# Editing a minibinder against a universal stress protein

The starting design is a helical minibinder of 93 residues. It lies across a patch of loops and helices on its target, a universal stress protein family member from Acidimicrobiales. All structures and binding effects described here are computed, not measured at the bench.

Target sequence: MGVIVIVANETLAGADLRAVLENRIAAGARDFHVVVPVKLSLPPTVSAGMAGADVVMIGDHELPDERAMATERLQAGLEWLREQGCNADGEITLSDAVRTLSELPERVDFDEVIVSTLPGRISRWLRQDLPTRICRAVSVPVTVITPAD

Starting binder: SNNKKIFKKTKKNIKKNIKKVFSSPAQEPLRKEAIEELEEYEEVEDAIYFTINLISYTKNEIIFEPKKKKYYKKIIKKLKKKLKILINLYKLQ

Modelled complex:
Amino acid sequence: MGVIVIVANETLAGADLRAVLENRIAAGARDFHVVVPVKLSLPPTVSAGMAGADVVMIGDHELPDERAMATERLQAGLEWLREQGCNADGEITLSDAVRTLSELPERVDFDEVIVSTLPGRISRWLRQDLPTRICRAVSVPVTVITPAD
Amino acid sequence: SNNKKIFKKTKKNIKKNIKKVFSSPAQEPLRKEAIEELEEYEEVEDAIYFTINLISYTKNEIIFEPKKKKYYKKIIKKLKKKLKILINLYKLQ
């Protein structure tokens, strides 16, 4: 059983995500790599030159509160997986899921990706196309979980 | 008002860039959905998030089609200019 990558914008507390993970653990999965994107907040500090990915890359002080929140979500997820008897590590990311997953094979050898939840305010057209784009980014099976909003 | 006129013009310019991002025949359904969604927005805030999503999508196209990097970067530059206008409108509300 190889490493399963989990990309989650929220905690691993969601019922749909937990059901999928419990199924994988029952099937013998033991090794997980959790990726938690840093959530972009608007509008307090955004200038036009800082929009999108540029906003999340402002200096070495890139959204320290948002990074702390992502770190807390990551640690909670890792703790839950370890309570299930699993080996788990992870990272936060300032990039969107597609970019993160495109770059991840350079540092993590994984056999499956589970993507749970989508970035905050997501357009309908992107929501429809995101699974296709994630499948383009990786060469392993992808499971996309869209929790009830 | 002048702000509503600026908002409408900005959405029109963003629509032109949607057509460039989703330029292939296979992308027609996605192009039509994106244009329709943008035209439905009456609030500046929704257009801000829409434009951020479009910039992110376009940056990802560079990953998948590196040979078109200059083409997509030109679109991203234009979208960032429109995003700046939208953020200024949002601050004026």
């Amino acid at each position: 059983m190889g490493v399963i990558v989990i990309v989650a914008n929220e905690t691993l507390a969601g019922a749909d995500l937990r059901a999928v993970l419990e199924n994988r653990i029952a099937a013998g999965a033991r090794d997980f790599h959790v990726v938690v994107p840093v959530k972009l907040s608007l509008p307090p500090t955004v200038s036009a030159g800082m929009a999108g990915a540029d906003v999340v890359m402002i200096g070495d002080h890139e959204l320290p509160d948002e990074r702390a929140m992502a770190t807390e979500r990551l640690q909670a997820g890792l703790e839950w997986l370890r309570e299930q008897g699993c080996n788990a590590d992870g990272e936060i990311t300032l990039s969107d899921a597609v970019r993160t997953l495109s770059e991840l094979p350079e540092r993590v050898d994984f056999d499956e990706v589970i993507v749970s939840t989508l970035p905050g305010r997501i357009s309908r057209w992107l929501r429809q196309d995101l699974p296709t784009r994630i499948c383009r980014a990786v060469s392993v099976p992808v499971t996309v979980i869209t929790p009830a909003d | 008002s002048n702000n509503k006129k600026i908002f409408k013009k900005t959405k029109k310019n963003i629509k032109k860039n949607i057509k460039k991002v989703f330029s292939s025949p296979a992308q027609e359904p996605l192009r039509k959905e994106a244009i329709e969604e943008l035209e439905e927005y009456e609030e500046v805030e929704d257009a801000i998030y829409f434009t951020i999503n479009l910039i992110s999508y376009t940056k990802n196209e560079i990953i998948f089609e590196p040979k078109k990097k200059k083409y997509y970067k030109k679109i991203i530059k234009k979208l960032k200019k429109k995003l700046k206008i939208l953020i200024n409108l949002y601050k004026l509300q």

The binder's Phe22, Leu30, Ala34, Phe50, Leu54 and Tyr57 gather around the target's Trp125. Acidic side chains on binder helices 2 and 3 pair with the target's Arg121, Arg124, Arg133 and Arg136. Farther along helix 3, Phe64 rests against the target's Val98, Arg136 and Ala137.

Each mutant is compared with the reference, the best design up to that point. Edits are always to the binder.

## I52Q

Does I52Q improve binding to the target?

Prediction: No, binding is neither better nor worse.

Ile52, on helix 3, only grazes the target's Leu40 and Gly52, and glutamine finds no lasting partner. With so little contact to lose, the position seems to tolerate a polar side chain. The starting design remains the reference.

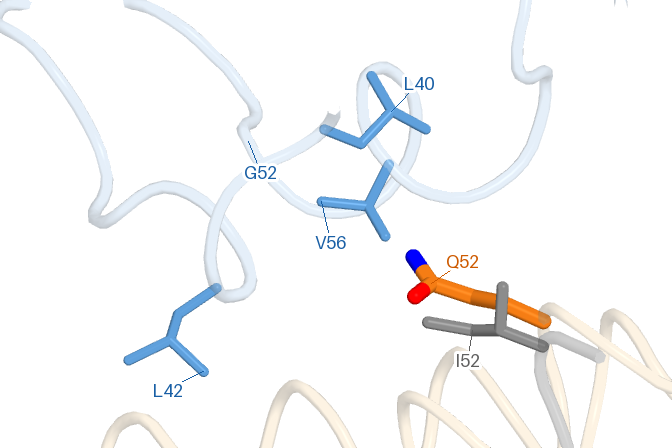
I52Q near the target's Leu40, Gly52 and Val56, with the old side chain in gray, the new one in orange and target residues in blue. The close-ups each come from a single predicted structure, whose polar contacts are dashed; only those that persist from model to model count as bonds in the text.

## Y49F

Would Y49F leave binding unaffected?

Prediction: Yes, essentially unaffected.

Both rings lie against the target's Leu42 and Arg121. That suggests the ring does the work at this helix 3 position, and the tyrosine hydroxyl adds little. The edit is not kept.

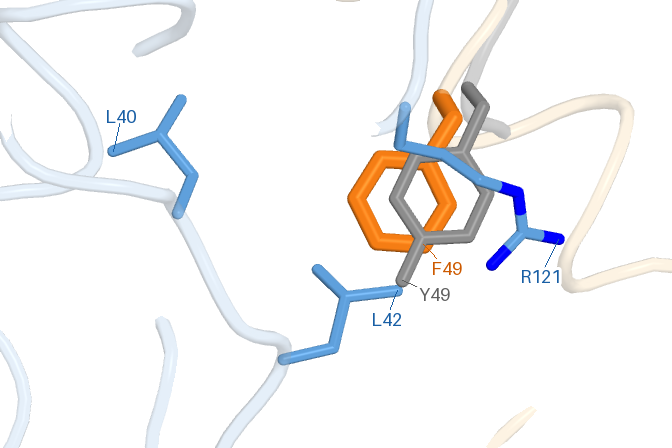
Y49F beside the target's Leu40, Leu42 and Arg121.

## E61I

How does E61I affect binding?

Prediction: Severely impaired binding.

Glu61, on helix 3, forms salt bridges with the target's Arg133 and Arg136. Isoleucine has no charge to offer them, and the mutant cannot be placed reliably on the target. The likely lesson is that these arginines need an acidic partner. Glu61 stays.

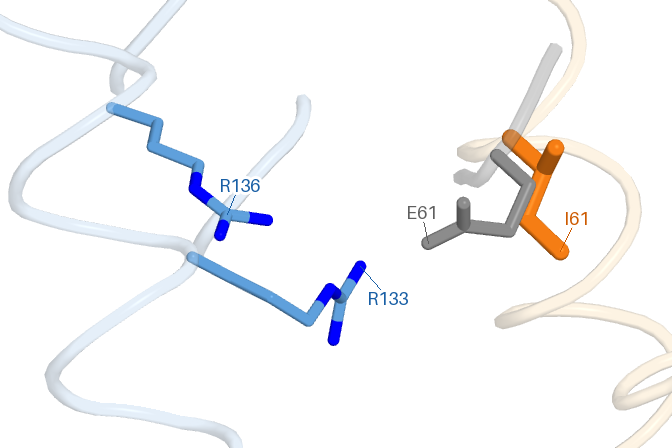
E61I with the target's Arg133 and Arg136.

## N53D

Is N53D an improvement?

Prediction: Yes, an improvement.

Asn53, in the middle of helix 3, hydrogen bonds to the target's Arg121 backbone and Ser123 side chain. Aspartate concentrates on Ser123, bonding to both its backbone and its side chain while still touching Leu126. A carboxylate is a strong hydrogen bond acceptor, which plausibly suits this arginine-flanked loop. This mutant becomes the reference.

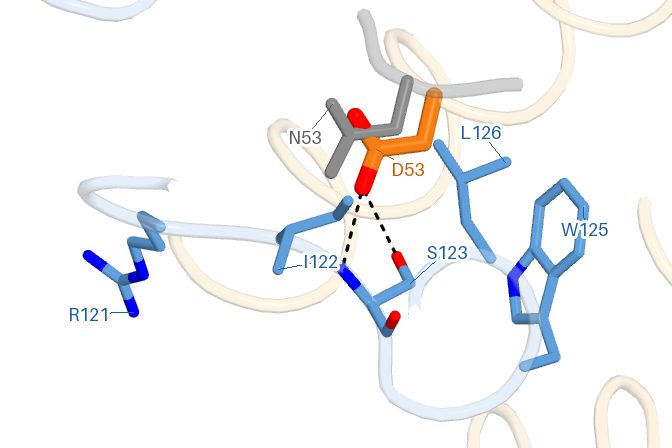
N53D against the target's Arg121, Ser123 and Leu126.

## S24E

Is it true that S24E leaves binding alone?

Prediction: Yes, there is almost no change.

Ser24 sits in a binder loop and has no consistent contact with the target. Neither does glutamate, so the new charge apparently has nothing to act on. The reference is unchanged.

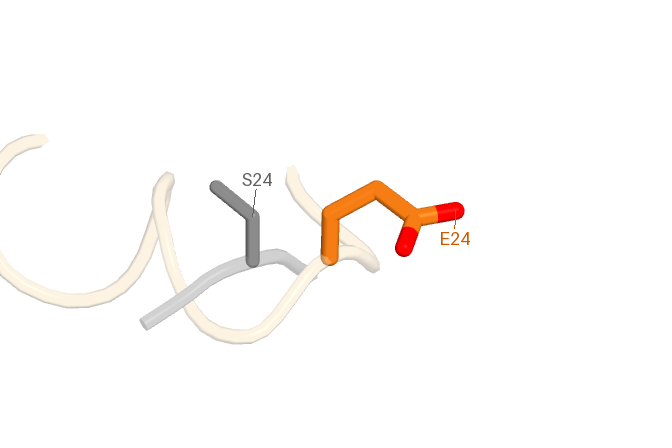
S24E, with no target residue close enough to draw.

## E37L, E45D, I48V and I52Q

What is the binding outcome of E37L, E45D, I48V and I52Q together?

Prediction: Greatly impaired binding.

No dependable model of this complex emerges. In the reference, Glu37 on helix 2 hydrogen bonds to the backbone of the target's Arg124 and Trp125, which a leucine side chain cannot do. The binder's Glu45 pairs with the target's Arg121, while positions 48 and 52 make no regular contact. Losing Glu37 is a reasonable suspect, but the edits cannot be separated, and none is kept.

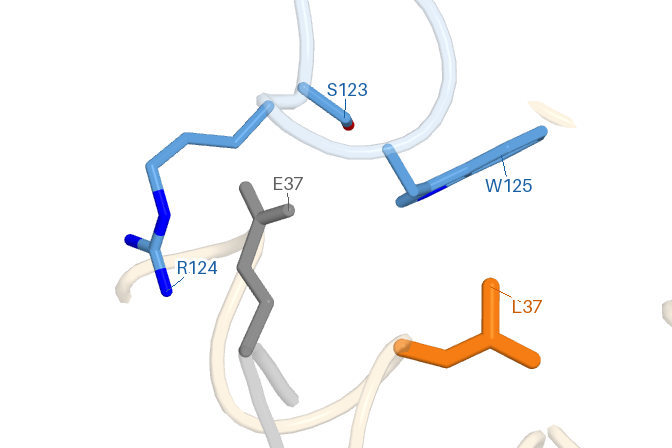
E37L, laid onto the earlier design's pose, by the target's Ser123, Arg124 and Trp125.

## F22Y, Y49F, Y57N and I63M

Do F22Y, Y49F, Y57N and I63M add up to better binding?

Prediction: No, a regression.

Tyr57, on helix 3, both leans on and hydrogen bonds to the target's Arg133. The smaller asparagine touches Trp125 and Leu126 but lets go of that arginine. The binder's Glu61 loses its bridge to Arg133 too, although Asn60 picks up a hydrogen bond there.

The other edited positions keep their target partners: Trp125 for Tyr22, Arg121 for Phe49 and Arg99 for Met63. A looser grip on Arg133 may explain the decline, though Y57N is not tested alone. The set is dropped.

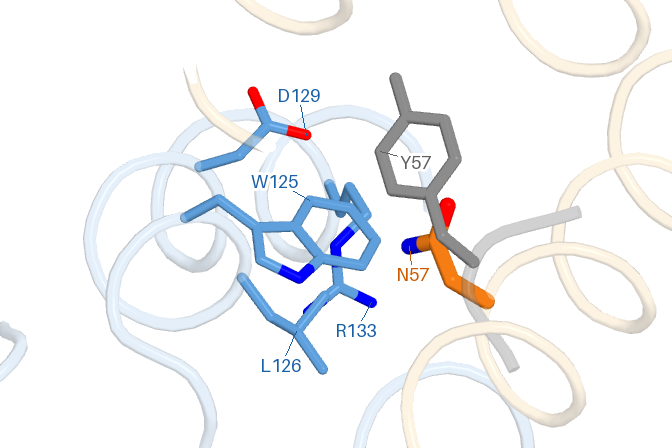
Y57N among the target's Trp125, Leu126, Asp129 and Arg133.

## L30F

Would binding be unaffected by L30F?

Prediction: No, binding would drop sharply.

Leu30, on helix 2, fits against the target's Trp125 and Asp129. Phenylalanine keeps only Asp129. The binder's Glu37 also loses its bond to the Trp125 backbone, and Glu45 parts from the target's Arg121. The rigid ring is probably too bulky for this spot and disturbs its neighbours. Leu30 stays.

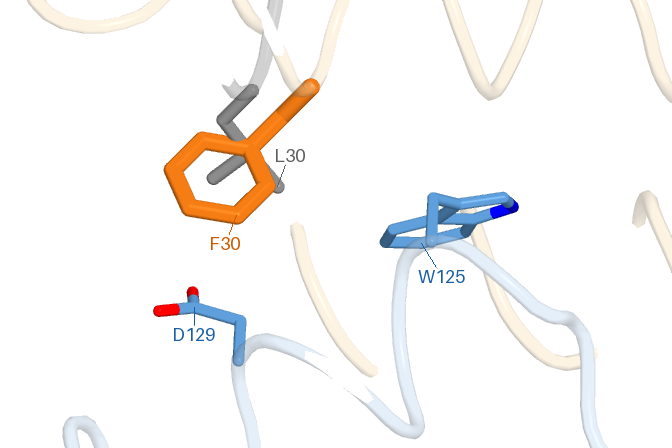
L30F next to the target's Trp125 and Asp129.

## E33L

What does E33L do to binding?

Prediction: Essentially unchanged binding.

In this reference, Glu33 on helix 2 simply rests on the target's Trp125. Leucine does the same and also reaches Gln128. A nonpolar side chain appears to serve about as well here, and the edit is not carried forward.

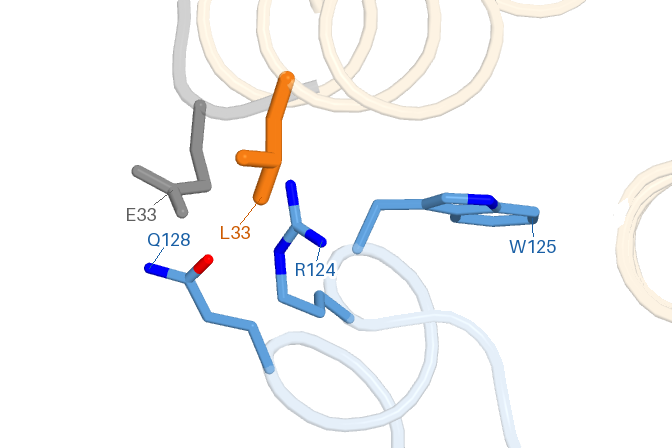
E33L near the target's Arg124, Trp125 and Gln128.

## S56T

Does S56T represent an improvement in binding?

Prediction: Yes, binding improves.

Ser56, on helix 3, hydrogen bonds to the target's Asp96. Threonine sits snugly against that residue instead, without the bond. Its extra methyl group may fill a small gap, which could be worth more than a hydrogen bond that competes with water. This mutant is the new reference.

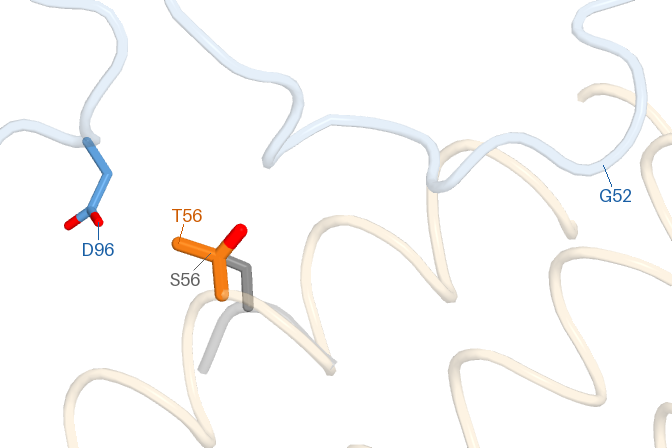
S56T beside the target's Gly52 and Asp96.

## E37D

Is it true that E37D makes no difference to binding?

Prediction: No, binding would drop.

Aspartate keeps the charge of Glu37 but is one carbon shorter. It forms a salt bridge with the target's Arg124, yet gives up the hydrogen bonds to the Arg124 and Trp125 backbone. Reaching that backbone seems to matter more than pairing charges, so Glu37 stays.

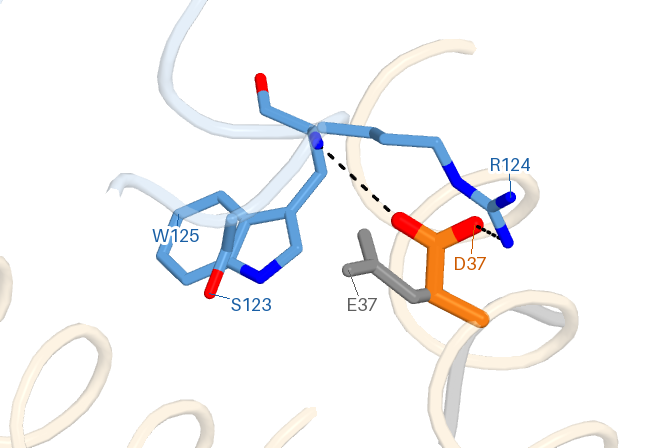
E37D with the target's Ser123, Arg124 and Trp125.

## S24E on the current reference

How does S24E affect binding now that Thr56 is in place?

Prediction: Binding is about the same.

Once again, neither serine nor glutamate in this binder loop settles against the target. The reference stands.

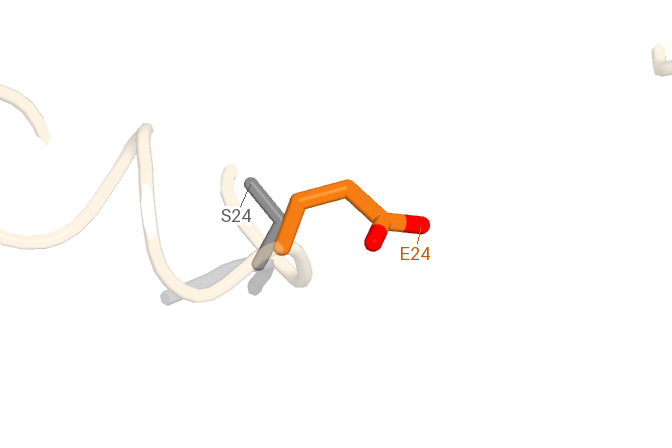
S24E, with no target residue in drawing range.

## S24E, Y41I, N60D and K91A

Do S24E, Y41I, N60D and K91A together improve binding?

Prediction: Yes, an improvement.

Binder loop positions 24 and 41 have no stable target contact before or after. Position 91, on helix 4, goes from brushing the target's Gly49 to brushing Val46. On helix 3, Asp60 keeps the contact Asn60 had with the target's Val98, but trades a hydrogen bond to Asp96 for a close approach of like charges.

These contacts do not explain the gain. The target's nearby Arg99 and Arg133 might welcome another acid, but no single edit can take the credit. All four enter the reference.

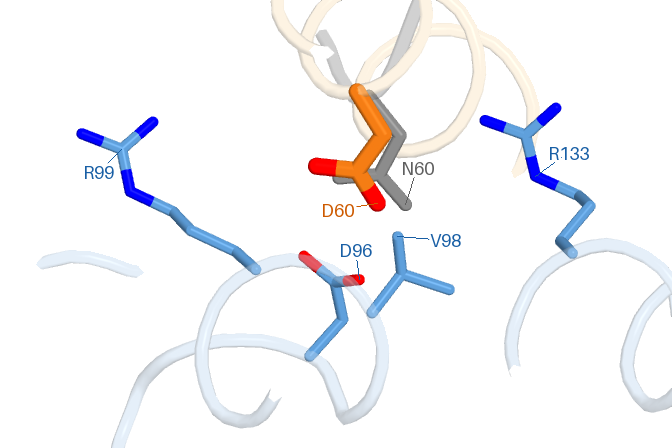
N60D among the target's Asp96, Val98, Arg99 and Arg133.

## E37D, F50H, N88I and Y90F

Would E37D, F50H, N88I and Y90F leave binding as it is?

Prediction: No, binding would fall steeply.

The binder shifts on the target. Asp37 again misses the backbone bonds, and His50 offers the target's Trp125 a more polar ring than phenylalanine did. On helix 4, Ile88 gains contact with the target's Gly49, while Phe90 loses Leu42. The binder's Leu30 also comes away from Trp125.

E37D is unfavorable alone and probably contributes, but the others' share is unknown. None is kept.

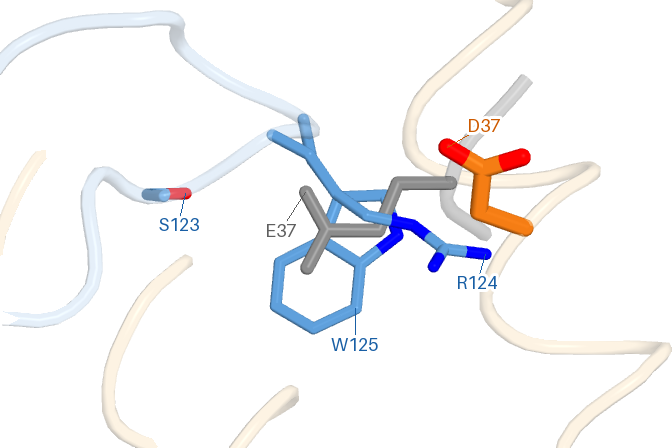
E37D by the target's Ser123, Arg124 and Trp125.

## D60Q

What is the binding outcome of D60Q?

Prediction: Strongly impaired binding.

On paper this looks attractive. Glutamine removes the like-charge encounter with the target's Asp96, hydrogen bonds to Asp96 and Arg133, and still touches Val98. The binder's Ile63 does lose the target's Ser102, but the contacts hardly account for so large a fall. Perhaps a short, negative side chain suits these arginine-rich surroundings better. Asp60 stays.

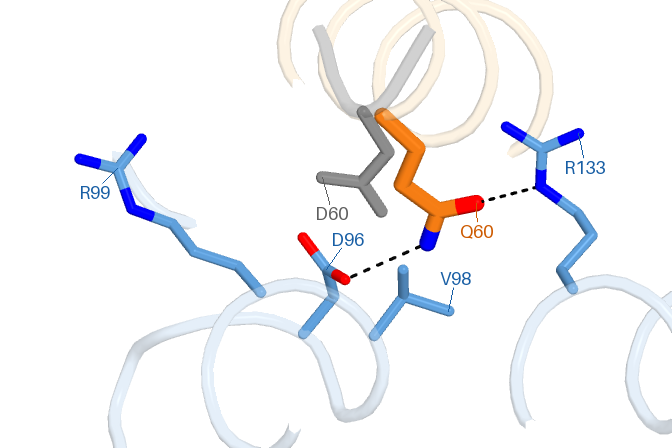
D60Q with the target's Asp96, Val98, Arg99 and Arg133.

## E37Q, E45V, D53E and D60I

Is the mutant with E37Q, E45V, D53E and D60I an improvement?

Prediction: No, a large regression.

Gln37 bonds to the target's Ser123 and the Arg124 backbone, but loses the Trp125 backbone. Glu53 reproduces the contacts of Asp53, and position 45 only skims the target's Leu42 either way. Ile60 lies against the target's Asp96, Val98 and Arg133, while the binder's Ile63 loses Arg99 and Ser102.

Removing three acids opposite a positive surface may be the problem, though no edit is isolated. The reference holds.

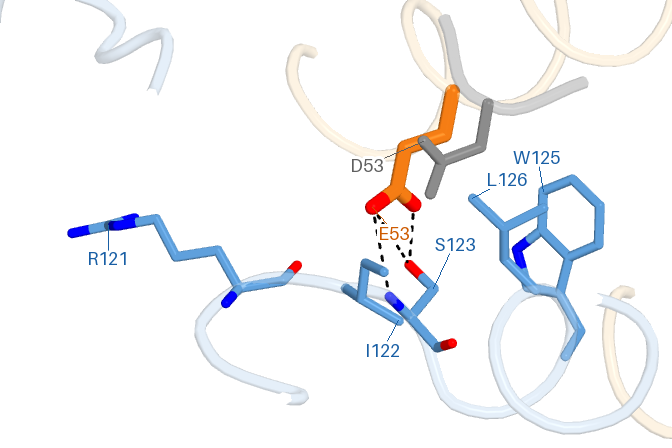
D53E against the target's Arg121, Ser123 and Leu126.

## F22Y, E33K, I48V and L83M

Is binding unaffected by F22Y, E33K, I48V and L83M?

Prediction: No, binding would drop a long way.

In this reference, Glu33 pairs with the target's Arg124, rests on Trp125 and hydrogen bonds to Gln128. Lysine keeps only the Gln128 bond. Tyr22 and Val48 retain the target's Trp125 and Leu42 respectively, and position 83 on helix 4 remains out of contact.

Since leucine is tolerated at position 33 in an earlier reference, a positive charge near Arg124 is a likelier culprit than loss of the acid. That is only an inference from a combined mutant, which is discarded.

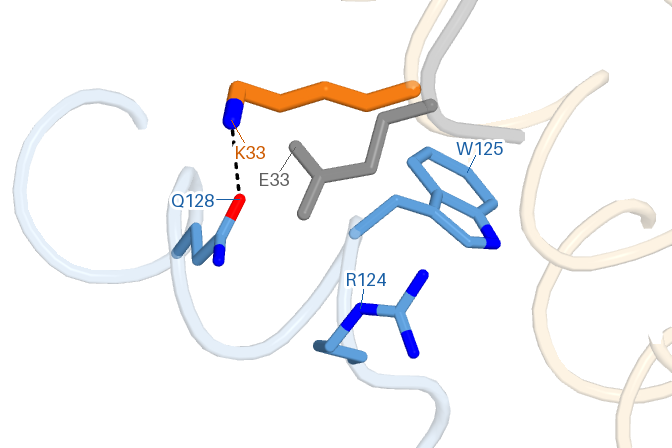
E33K near the target's Arg124, Trp125 and Gln128.

## F64W

How does F64W change binding?

Prediction: Severely impaired binding.

Phe64, on helix 3, nestles among the target's Val98, Arg133, Arg136 and Ala137. Tryptophan keeps only the last two, and the binder moves, breaking the hydrogen bonds from its Tyr57 to Arg133. New salt bridges from the binder's Asp60 and Glu61 do not make up the loss. The larger ring apparently does not fit, so Phe64 stays.

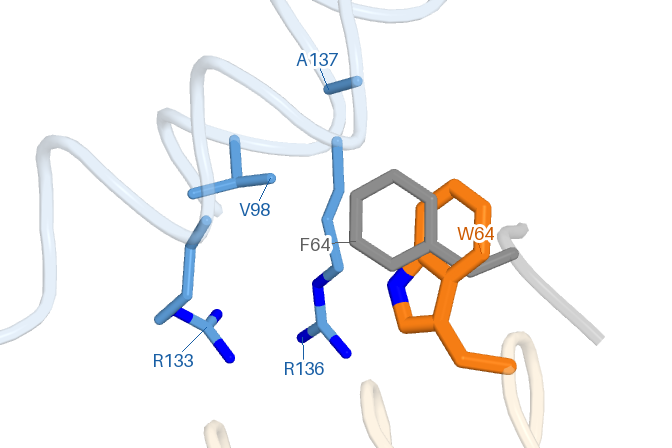
F64W among the target's Val98, Arg133, Arg136 and Ala137.

## The resulting design

The best design carries S24E, Y41I, N53D, S56T, N60D and K91A. It is predicted to bind far better than the start, and its interface is modelled with confidence.

Final binder: SNNKKIFKKTKKNIKKNIKKVFSEPAQEPLRKEAIEELEEIEEVEDAIYFTIDLITYTKDEIIFEPKKKKYYKKIIKKLKKKLKILINLYALQ

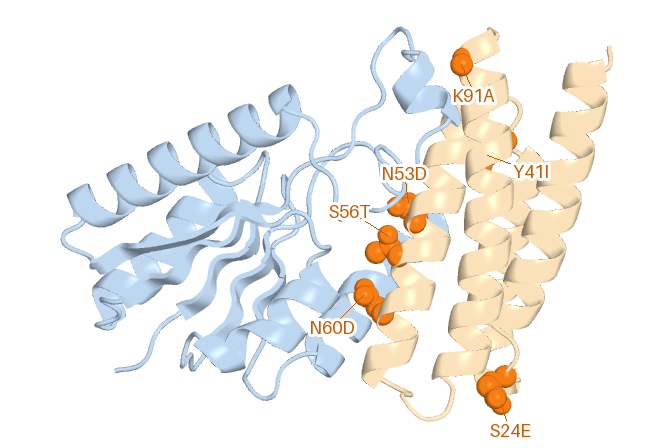
The final complex, with the target in pale blue, the binder in pale orange and side chains that differ from the start as orange spheres.

## What this target wants

The predictions favor a close-fitting nonpolar cradle for the target's Trp125, built from the binder's Phe22, Leu30, Ala34, Phe50, Leu54 and Tyr57. Size matters: leucine beats phenylalanine at binder position 30, and phenylalanine beats tryptophan at position 64, by the target's Val98 and Ala137.

They also favor well-placed acids. The binder's Glu37 has the length to reach the target's Arg124 and Trp125 backbone, Asp53 engages Ser123, and Glu61 pairs with Arg133, which Tyr57 also holds. Binder position 60 prefers aspartate to glutamine, and position 56 prefers threonine to serine. Positions 24, 49 and 52 accept the single substitutions tried.

The models argue against enlarging the snug nonpolar residues, shortening Glu37, removing the charge at 60 or 61 and, less certainly, placing a positive side chain near the target's Arg124.